# Reading a Nanobody Interface on a Winged Helix-Turn-Helix Domain

## The surface the binder covers

The target is a winged helix-turn-helix domain from Prevotella, a fold often found in DNA-binding proteins. The binder is a nanobody, a single antibody domain that reaches its target mainly through three loops: CDR1, CDR2 and CDR3. Residues are numbered straight along each chain, not by an antibody scheme.

Target sequence: MVEKKNVTKTTTKRTATKKACVKKAPVKVDLSSENVGFKAGDVYNALVAENRGLAVSEIAKTANISIEEAYLGIGWLLKEGKINSEDEKLVLA

Starting binder sequence: DVQLVESGGGVVQPGGSLRLSCVASGYTFGDDPAGWYRQAPGKEREKVAHIGGGDRTNYADSAKGRFTISRDESKNTVYLQMNSLRPEDTAAYYCRAFEDSEGRNYWGQGTLVTVSS

The predicted pose of the binder on its target:
């Protein structure tokens, strides 16, 4: 079975297990509008903190959220006109 | 400047109740997402409860049935009513708000809750 790309960033807490291409439980993303709103705030705050355009992966790392959560927040902010997409990066509007 | 100020924490016996308050200044909660999080010593900060538009609420499993989040628009305040408290509820409790008009998140400074015999 084709393995799905796992989170590229790992903590040392994820065991360096002996072997086994072990299938991890999927990341469950809370799809409530409240949580998605908070993820939008996390994305926005990351862009303010870095004060430059960021790729999605950089946003996720800076905000300490998953890539999936970053995309949810980005979608919210794009719809609201708070950020723009430039050259595969997100910038404050 | 936006400020979220929590109050109502303290020491309580198991089975007791506390009501936490979060008053905002420089910002009006309105229907924006708001919530309570907590952090026990040595643990990561975790969601306890959220409240959103139309006063829609959701809770972490650990809070369900015991805690109630609410807000009072006239006082610009968000509450967490905590009943049937247990020692594992001991933590610093933090208010969080998402200011939809600006796209920003804010945290309060926290209020300490200790549940102990």
């Amino acid at each position: 079975m084709v393995e799905k790309k796992n989170v590229t960033k790992t903590t040392t807490k994820r065991t360096a297990t002996k072997k086994a291409c072990v299938k991890k439980a999927p990341v469950k993303v809370d799809l409530s509008s409240e949580n998605v709103g908070f993820k939008a705030g996390d994305v926005y705050n990351a862009l303010v903190a870095e004060n430059r355009g960021l790729a999605v992966s950089e946003i996720a790392k800076t905000a300490n959220i998953s890539i999936e959560e970053a995309y949810l927040g980005i979608g919210w902010l794009l719809k609201e006109g708070k950020i723009n997409s430039e050259d595969e990066k997100l910038v404050l509007a | 400047d936006v400020q979220l100020v929590e109050s109502g924490g303290g020491v309580v016996q198991p089975g007791g109740s506390l009501r936490l308050s979060c008053v905002a200044s420089g910002y009006t909660f309105g229907d924006d997402p708001a919530g309570w999080y907590r952090q026990a010593p040595g643990k990561e900060r975790e969601k306890v409860a959220h409240i959103g538009g139309g006063d829609r609420t959701n809770y972490a499993d650990s809070a369900k049935g015991r805690f109630t989040i609410s807000r009072d628009e006239s006082k610009n305040t968000v509450y967490l009513q905590m009943n049937s408290l247990r020692p594992e509820d001991t933590a610093a409790y933090y208010c969080r708000a998402f200011e939809d008009s600006e796209g920003r998140n804010y945290w309060g400074q926290g209020t300490l809750v200790t549940v102990s015999s």

The structures and binding changes described here are a computer model's predictions; nobody has observed them in an experiment. Whether any of these designs really binds is unknown.

In the starting model, the binder covers a mostly helical surface. At one side, the target offers Ser33, Glu34 and Asn35. In the middle lies a greasy patch around Phe38 and Trp76, with Gly37, Ala40 and Gly41 close by. Around it are the polar or charged Asp42, Asn45, Glu80 and Lys82, along with Tyr44.

The binder's CDR1 residue Pro33 and CDR2 residues His50 and Arg56 meet the Glu34 side. Its framework residue Lys47 forms a salt bridge with the target's Asp30. CDR3 covers the rest, with Phe98 in the greasy patch and Asn105 among the polar groups.

Each mutant below is compared with the baseline, meaning the best design so far. The starting binder is the first baseline.

## Around the target's Glu34 and Phe38

Problem: Would ordering Arg56Tyr, a replacement in CDR2, give me a better binder than the baseline?

Solution: No, the prediction is a far worse binder, so the baseline stays. The binder's Arg56 hydrogen-bonds to the target's Ser33 and forms a salt bridge with Glu34. With Tyr56, the model cannot settle on a reliable placement, so there are no new contacts to read. A likely reason is charge: tyrosine is neutral and cannot pair with an acidic glutamate as arginine does.

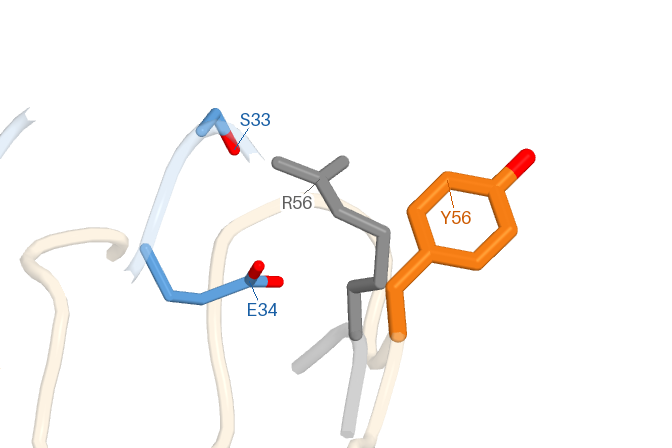
Arg56Tyr in close-up, with the old side chain in gray, the new one in orange and the target's Ser33 and Glu34 in blue. Only one of the repeated predictions is pictured each time, with dashes for its possible hydrogen bonds; the description keeps to bonds found in a majority of the models.

Problem: I'm deciding whether to order the Phe98Leu mutant, changed in CDR3. Does it bind the target better or worse than the baseline?

Solution: Worse; predicted binding drops by a large margin, and the baseline is kept. Phe98 reaches into the middle of the surface, packing against the target's Gly37, Phe38, Ala40, Gly41 and Trp76. The leucine version gives no trustworthy complex. Leucine is also greasy, but it is smaller and lacks an aromatic ring, which probably leaves this patch poorly filled.

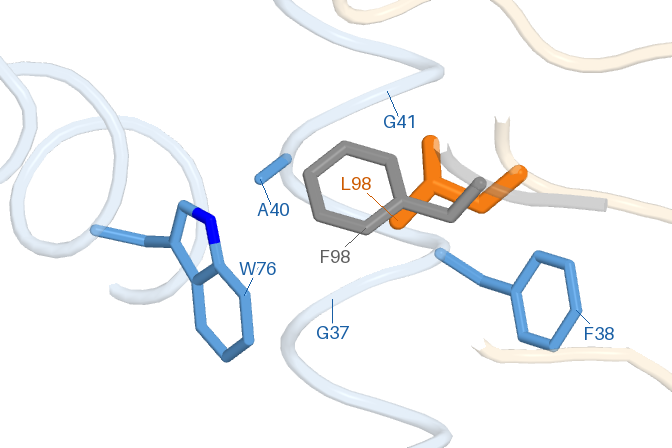
Phe98Leu in close-up, with the target's Gly37, Phe38, Ala40, Gly41 and Trp76.

Problem: For the Gly52Lys mutant, changed in CDR2, what is the direction of any change in binding to the target?

Solution: Sharply downward: binding is predicted to deteriorate, and the baseline does not change. Gly52 only grazes the target's Glu34. Lysine might seem a natural partner for that acid, yet the model finds no dependable arrangement for the mutant. Perhaps size is the trouble, since a long side chain now has to fit where glycine had none.

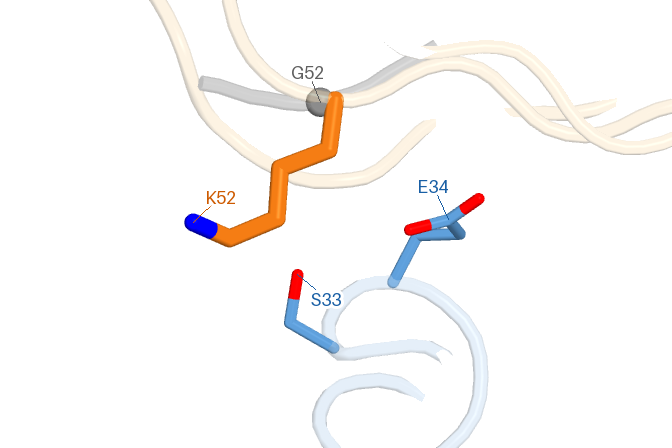
Gly52Lys in close-up, with the target's Ser33 and Glu34.

Problem: Can you tell me whether Ala34Leu, a replacement in CDR1, improves or worsens binding to the target?

Solution: It improves it, according to the prediction, and this mutant becomes the new baseline. The contacts say little about why: both Ala34 and Leu34 make only slight contact with the target's Phe38. Leucine is larger and greasier than alanine, which may suit a spot beside an aromatic residue, but that is an inference.

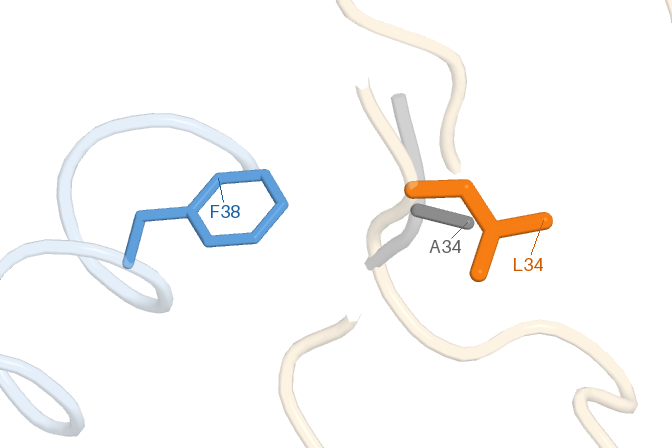
Ala34Leu in close-up, with the target's Phe38.

## Around the target's Trp76 and Glu80

Problem: With Leu34 now in the baseline, Phe98Leu comes up again. Is this mutant a tighter or a looser binder of the target?

Solution: Looser, by a wide margin in the prediction; the baseline stands. Phe98 still packs against the target's Gly37, Phe38, Ala40, Gly41 and Trp76, and the leucine mutant again has no pose the model trusts. The larger residue at position 34 does not make up for the change. The same inference holds: leucine probably fills the patch less well than an aromatic ring.

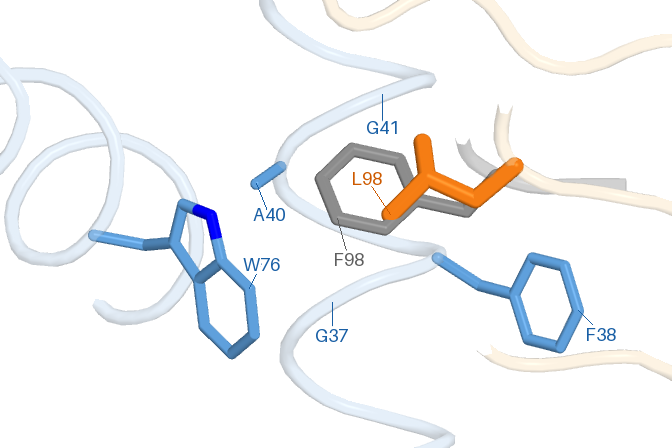
Phe98Leu in close-up on the baseline carrying Leu34, with the target's Gly37, Phe38, Ala40, Gly41 and Trp76.

Problem: Would the Asp100Tyr mutant, changed in CDR3, be a stronger or a weaker candidate for binding the target?

Solution: Weaker, it seems, and the predicted loss is large; the baseline remains. Asp100 makes only light contact with the target's Trp76, whereas Tyr100 packs firmly against it. The local picture therefore looks improved while the prediction points the other way. The listed contacts do not explain this result.

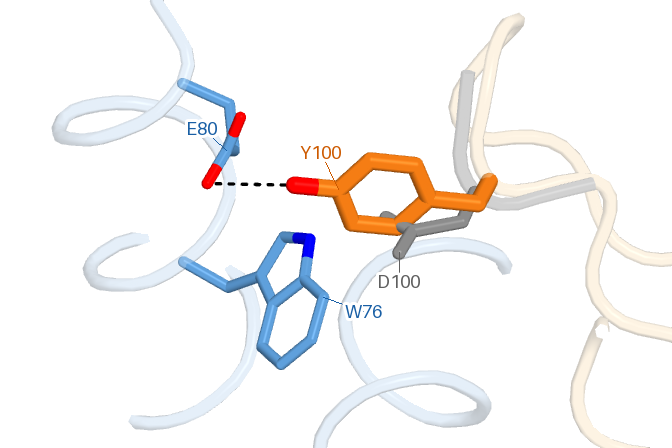
Asp100Tyr in close-up, with the target's Trp76 and Glu80.

Problem: Would ordering Asp100Arg, at the same CDR3 position, give me a better binder than the baseline?

Solution: Yes, a better binder is predicted, and Arg100 joins Leu34 in the new baseline. Arg100 packs against the target's Trp76, which Asp100 merely brushed. The binder's Glu102 also comes to rest on the target's Tyr44. Since the target's acidic Glu80 is in this neighborhood, exchanging a negative charge for a positive one is a plausible source of the gain.

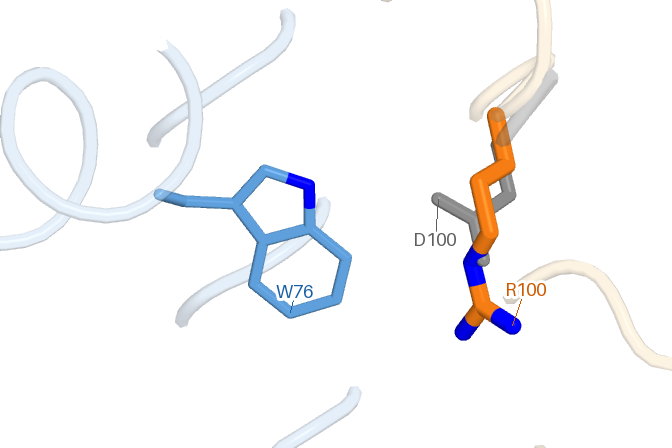
Asp100Arg in close-up, with the target's Trp76.

## Around the target's Asp42, Tyr44 and Asn45

Problem: I'm deciding whether to order the Asn105Gln mutant, changed in CDR3. Does it bind the target better or worse than the baseline?

Solution: Worse; a steep drop in binding is predicted, and the baseline holds. The side chain of Asn105 hydrogen-bonds to the backbone of the target's Phe38 and to Asp42, and the residue packs on Phe38 and Gly41. Its own backbone bonds to Asn45. The glutamine mutant has no reliable pose. Glutamine carries the same amide group on a longer side chain, so the extra length may be what fails to fit.

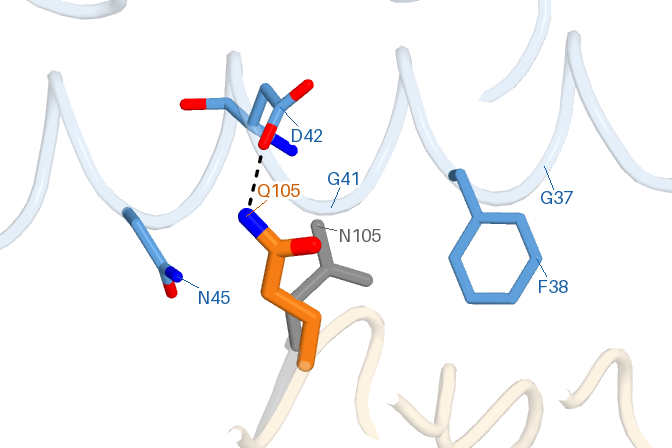
Asn105Gln in close-up, with the target's Gly37, Phe38, Gly41, Asp42 and Asn45.

Problem: For the Arg104Phe mutant, also changed in CDR3, what is the direction of any change in binding to the target?

Solution: No directional change is predicted, so the baseline is left as it was. Arg104 packs on the target's Tyr44. Phe104 does the same and also reaches Val48, but the binder's Glu102 loses its contact with Tyr44. The gain and the loss may roughly cancel. Arginine's charge does not appear essential here.

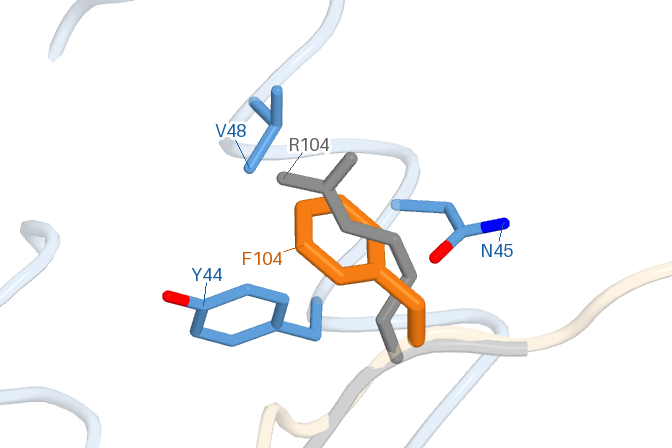
Arg104Phe in close-up, with the target's Tyr44, Asn45 and Val48.

Problem: Can you tell me whether Asn105Glu improves or worsens binding to the target?

Solution: It worsens it, and severely, in the prediction; the baseline survives. Asn105 has the same network as before, bonding to the target's Phe38 backbone, Asp42 and Asn45. With Glu105, the model offers no dependable complex. Glutamate is longer than asparagine and also negatively charged, which is probably unwelcome beside the target's acidic Asp42.

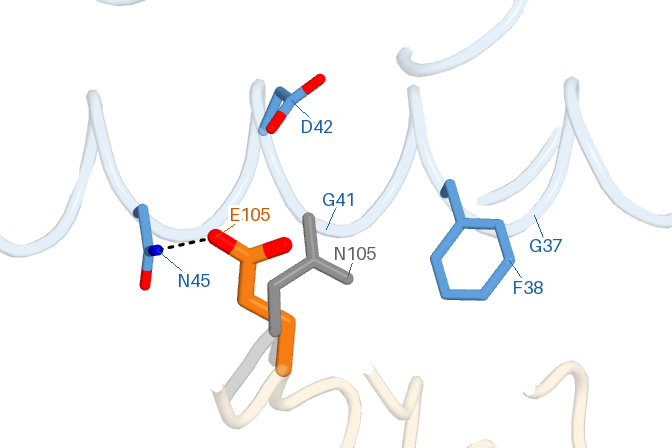
Asn105Glu in close-up, with the target's Gly37, Phe38, Gly41, Asp42 and Asn45.

## From the target's Leu77 to Lys82

Problem: Is the Gly103Glu mutant, changed in CDR3, a tighter or a looser binder of the target than the baseline?

Solution: Much looser, by prediction, and the baseline is retained. Gly103 lightly touches the target's Ala40, Gly41, Tyr44 and Leu77. Glu103 gains a good deal: it packs on Tyr44, Leu77 and Lys82 and hydrogen-bonds to Trp76. However, it sits near Glu80, another negative charge. Elsewhere, the binder's Arg96 ends up near the target's Lys39, also positive, and Glu102 leaves Tyr44. Repulsion between like charges probably contributes to the loss.

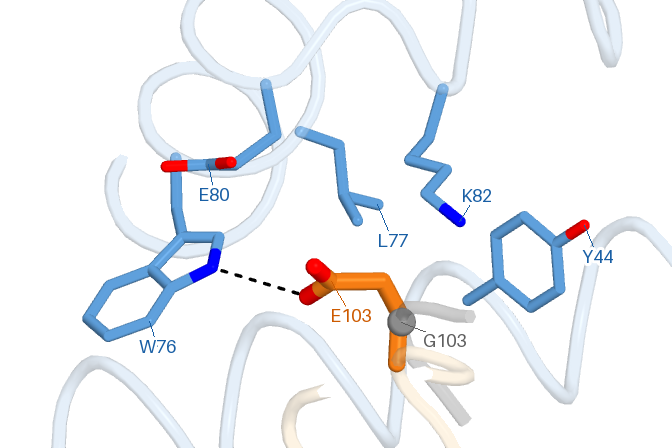
Gly103Glu in close-up, with the target's Tyr44, Trp76, Leu77, Glu80 and Lys82.

Problem: Would the Phe98Val mutant be a stronger or a weaker candidate for binding the target?

Solution: Weaker, it seems, with a large predicted loss; the baseline is unchanged. Phe98 keeps its place against the target's Gly37, Phe38, Ala40, Gly41 and Trp76, while the valine mutant yields no confident complex. Valine is greasy but much smaller than phenylalanine, so it probably cannot cover the same patch.

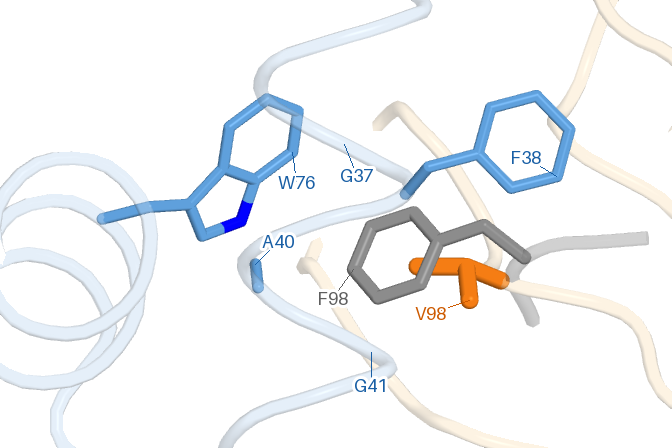
Phe98Val in close-up, with the target's Gly37, Phe38, Ala40, Gly41 and Trp76.

Problem: Would ordering Gly103Asp give me a better binder than the baseline?

Solution: No, a worse binder is predicted, and the baseline stays put. Asp103 hydrogen-bonds to the target's Trp76, packs on Leu77 and forms a salt bridge with Lys82, but it also lies near the like-charged Glu80. Other binder contacts disappear: His50 on Glu34, Phe98 on Ala40, and the backbone hydrogen bond from Ser101 to Lys82. The new salt bridge apparently does not repay these losses.

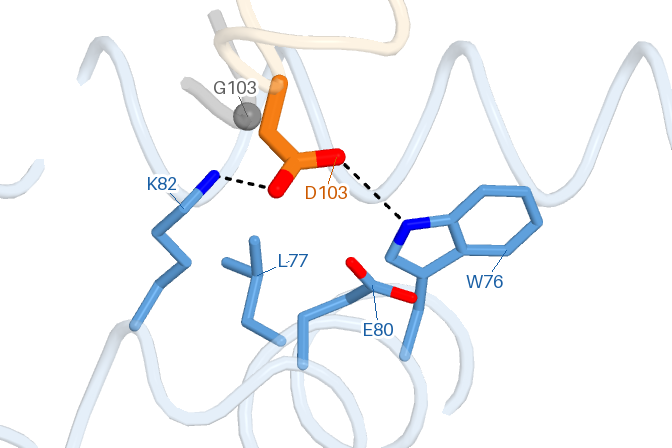
Gly103Asp in close-up, with the target's Trp76, Leu77, Glu80 and Lys82.

## From the target's Glu34 across to Asn45

Problem: I'm deciding whether to order the Pro33Ile mutant, changed in CDR1. Does it bind the target better or worse than the baseline?

Solution: Better; binding is predicted to improve, and Ile33 enters the baseline beside Leu34 and Arg100. Both Pro33 and Ile33 pack on the target's Glu34 and Phe38, so the direct contacts hardly separate them. One difference lies elsewhere: the binder's Asn58 now hydrogen-bonds to Glu34. That added bond may help, though the model does not prove it is the cause.

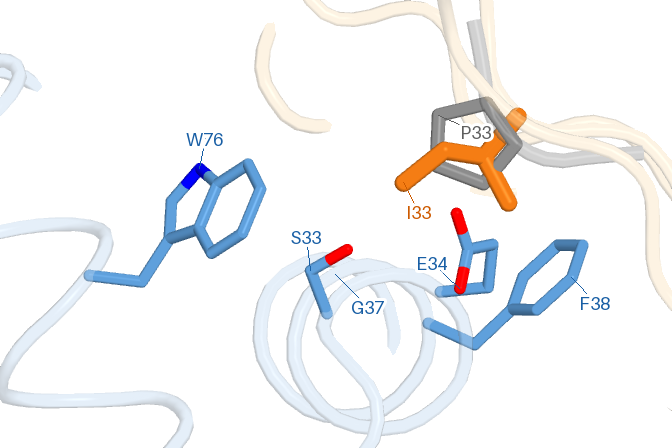
Pro33Ile in close-up, with the target's Ser33, Glu34, Gly37, Phe38 and Trp76.

Problem: For the Arg100Lys mutant, what is the direction of any change in binding to the target?

Solution: No directional change is predicted, and the baseline keeps its arginine. Arg100 packs on the target's Trp76 and forms a salt bridge with Glu80. Lys100 shows neither contact and only skims Lys82. The contacts alone would suggest a loss, so they do not account for the tie. What the two residues share is a positive charge.

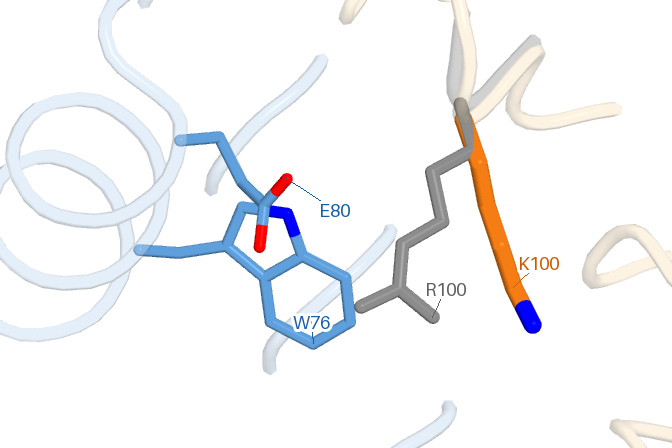
Arg100Lys in close-up, with the target's Trp76 and Glu80.

Problem: Can you tell me whether Asn105Ser improves or worsens binding to the target?

Solution: It worsens it, with a large predicted drop, so the baseline is kept. Ser105 still packs on the target's Gly41, keeps its backbone hydrogen bond to Asn45 and adds a side-chain bond to that residue. It loses the bonds to the Phe38 backbone and to Asp42. Serine's shorter side chain probably cannot reach both of those partners.

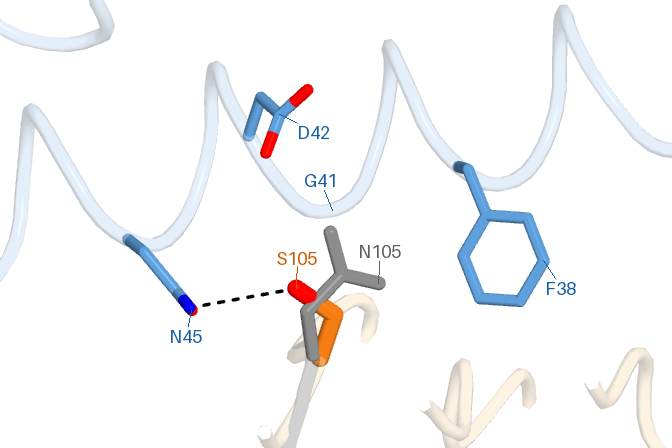
Asn105Ser in close-up, with the target's Phe38, Gly41, Asp42 and Asn45.

Problem: Is the Gly53Ala mutant, changed in CDR2, a tighter or a looser binder of the target than the baseline?

Solution: Neither; the predicted affinity matches the baseline, which is not replaced. Gly53 and Ala53 both touch the target's Glu34 only lightly. Alanine adds a single small methyl group, probably too little to matter here.

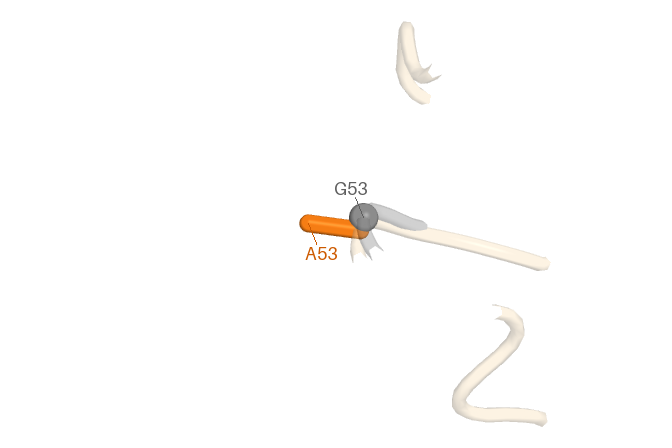
Gly53Ala in close-up, where no target residue is near enough to be drawn.

## The best design

The overall best design carries three replacements, Pro33Ile, Ala34Leu and Asp100Arg, and is predicted to bind far better than the starting binder.

Best binder sequence: DVQLVESGGGVVQPGGSLRLSCVASGYTFGDDILGWYRQAPGKEREKVAHIGGGDRTNYADSAKGRFTISRDESKNTVYLQMNSLRPEDTAAYYCRAFERSEGRNYWGQGTLVTVSS

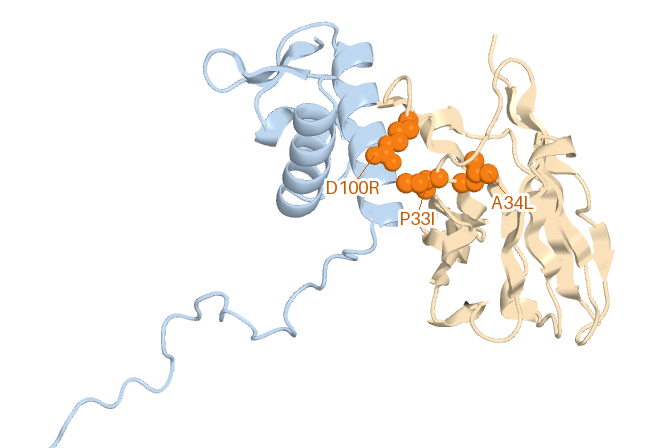
The whole final complex, with the target in pale blue, the binder in pale orange and the side chains that differ from the start as orange spheres.

## What this target wants from a binder

The predictions favor an aromatic side chain at the center. Phe98 covers the patch around the target's Phe38 and Trp76, and neither leucine nor valine replaces it.

Asn105 looks just as demanding. Its side chain joins the Phe38 backbone and Asp42 while its backbone holds Asn45. Longer glutamine and glutamate fare far worse, and so does shorter serine. The predictions therefore favor keeping asparagine.

Near the target's acidic residues, they favor positive charge. Arg56 pairs with Glu34, and tyrosine is a poor substitute. At position 100, arginine improves on aspartate and lysine performs about as well as arginine, while tyrosine does badly despite packing on Trp76. At position 103, both acidic replacements near Glu80 lose ground, so glycine is the safer choice; no basic or neutral side chain was tried there.

Charge does not excuse bulk, however. Lysine at position 52 is strongly disfavored even with Glu34 nearby, whereas the tiny step to alanine at position 53 is neutral.

In CDR1, greasy side chains are favored near Phe38: isoleucine at position 33 and leucine at position 34 each bring a predicted gain, for reasons the contacts only partly show. Position 104 is more forgiving, as arginine and phenylalanine both rest on Tyr44 and come out about even.

A wider lesson is that a new contact is not always a gain. Tyr100, Glu103 and Asp103 all add contacts with the target, yet each is predicted to weaken binding.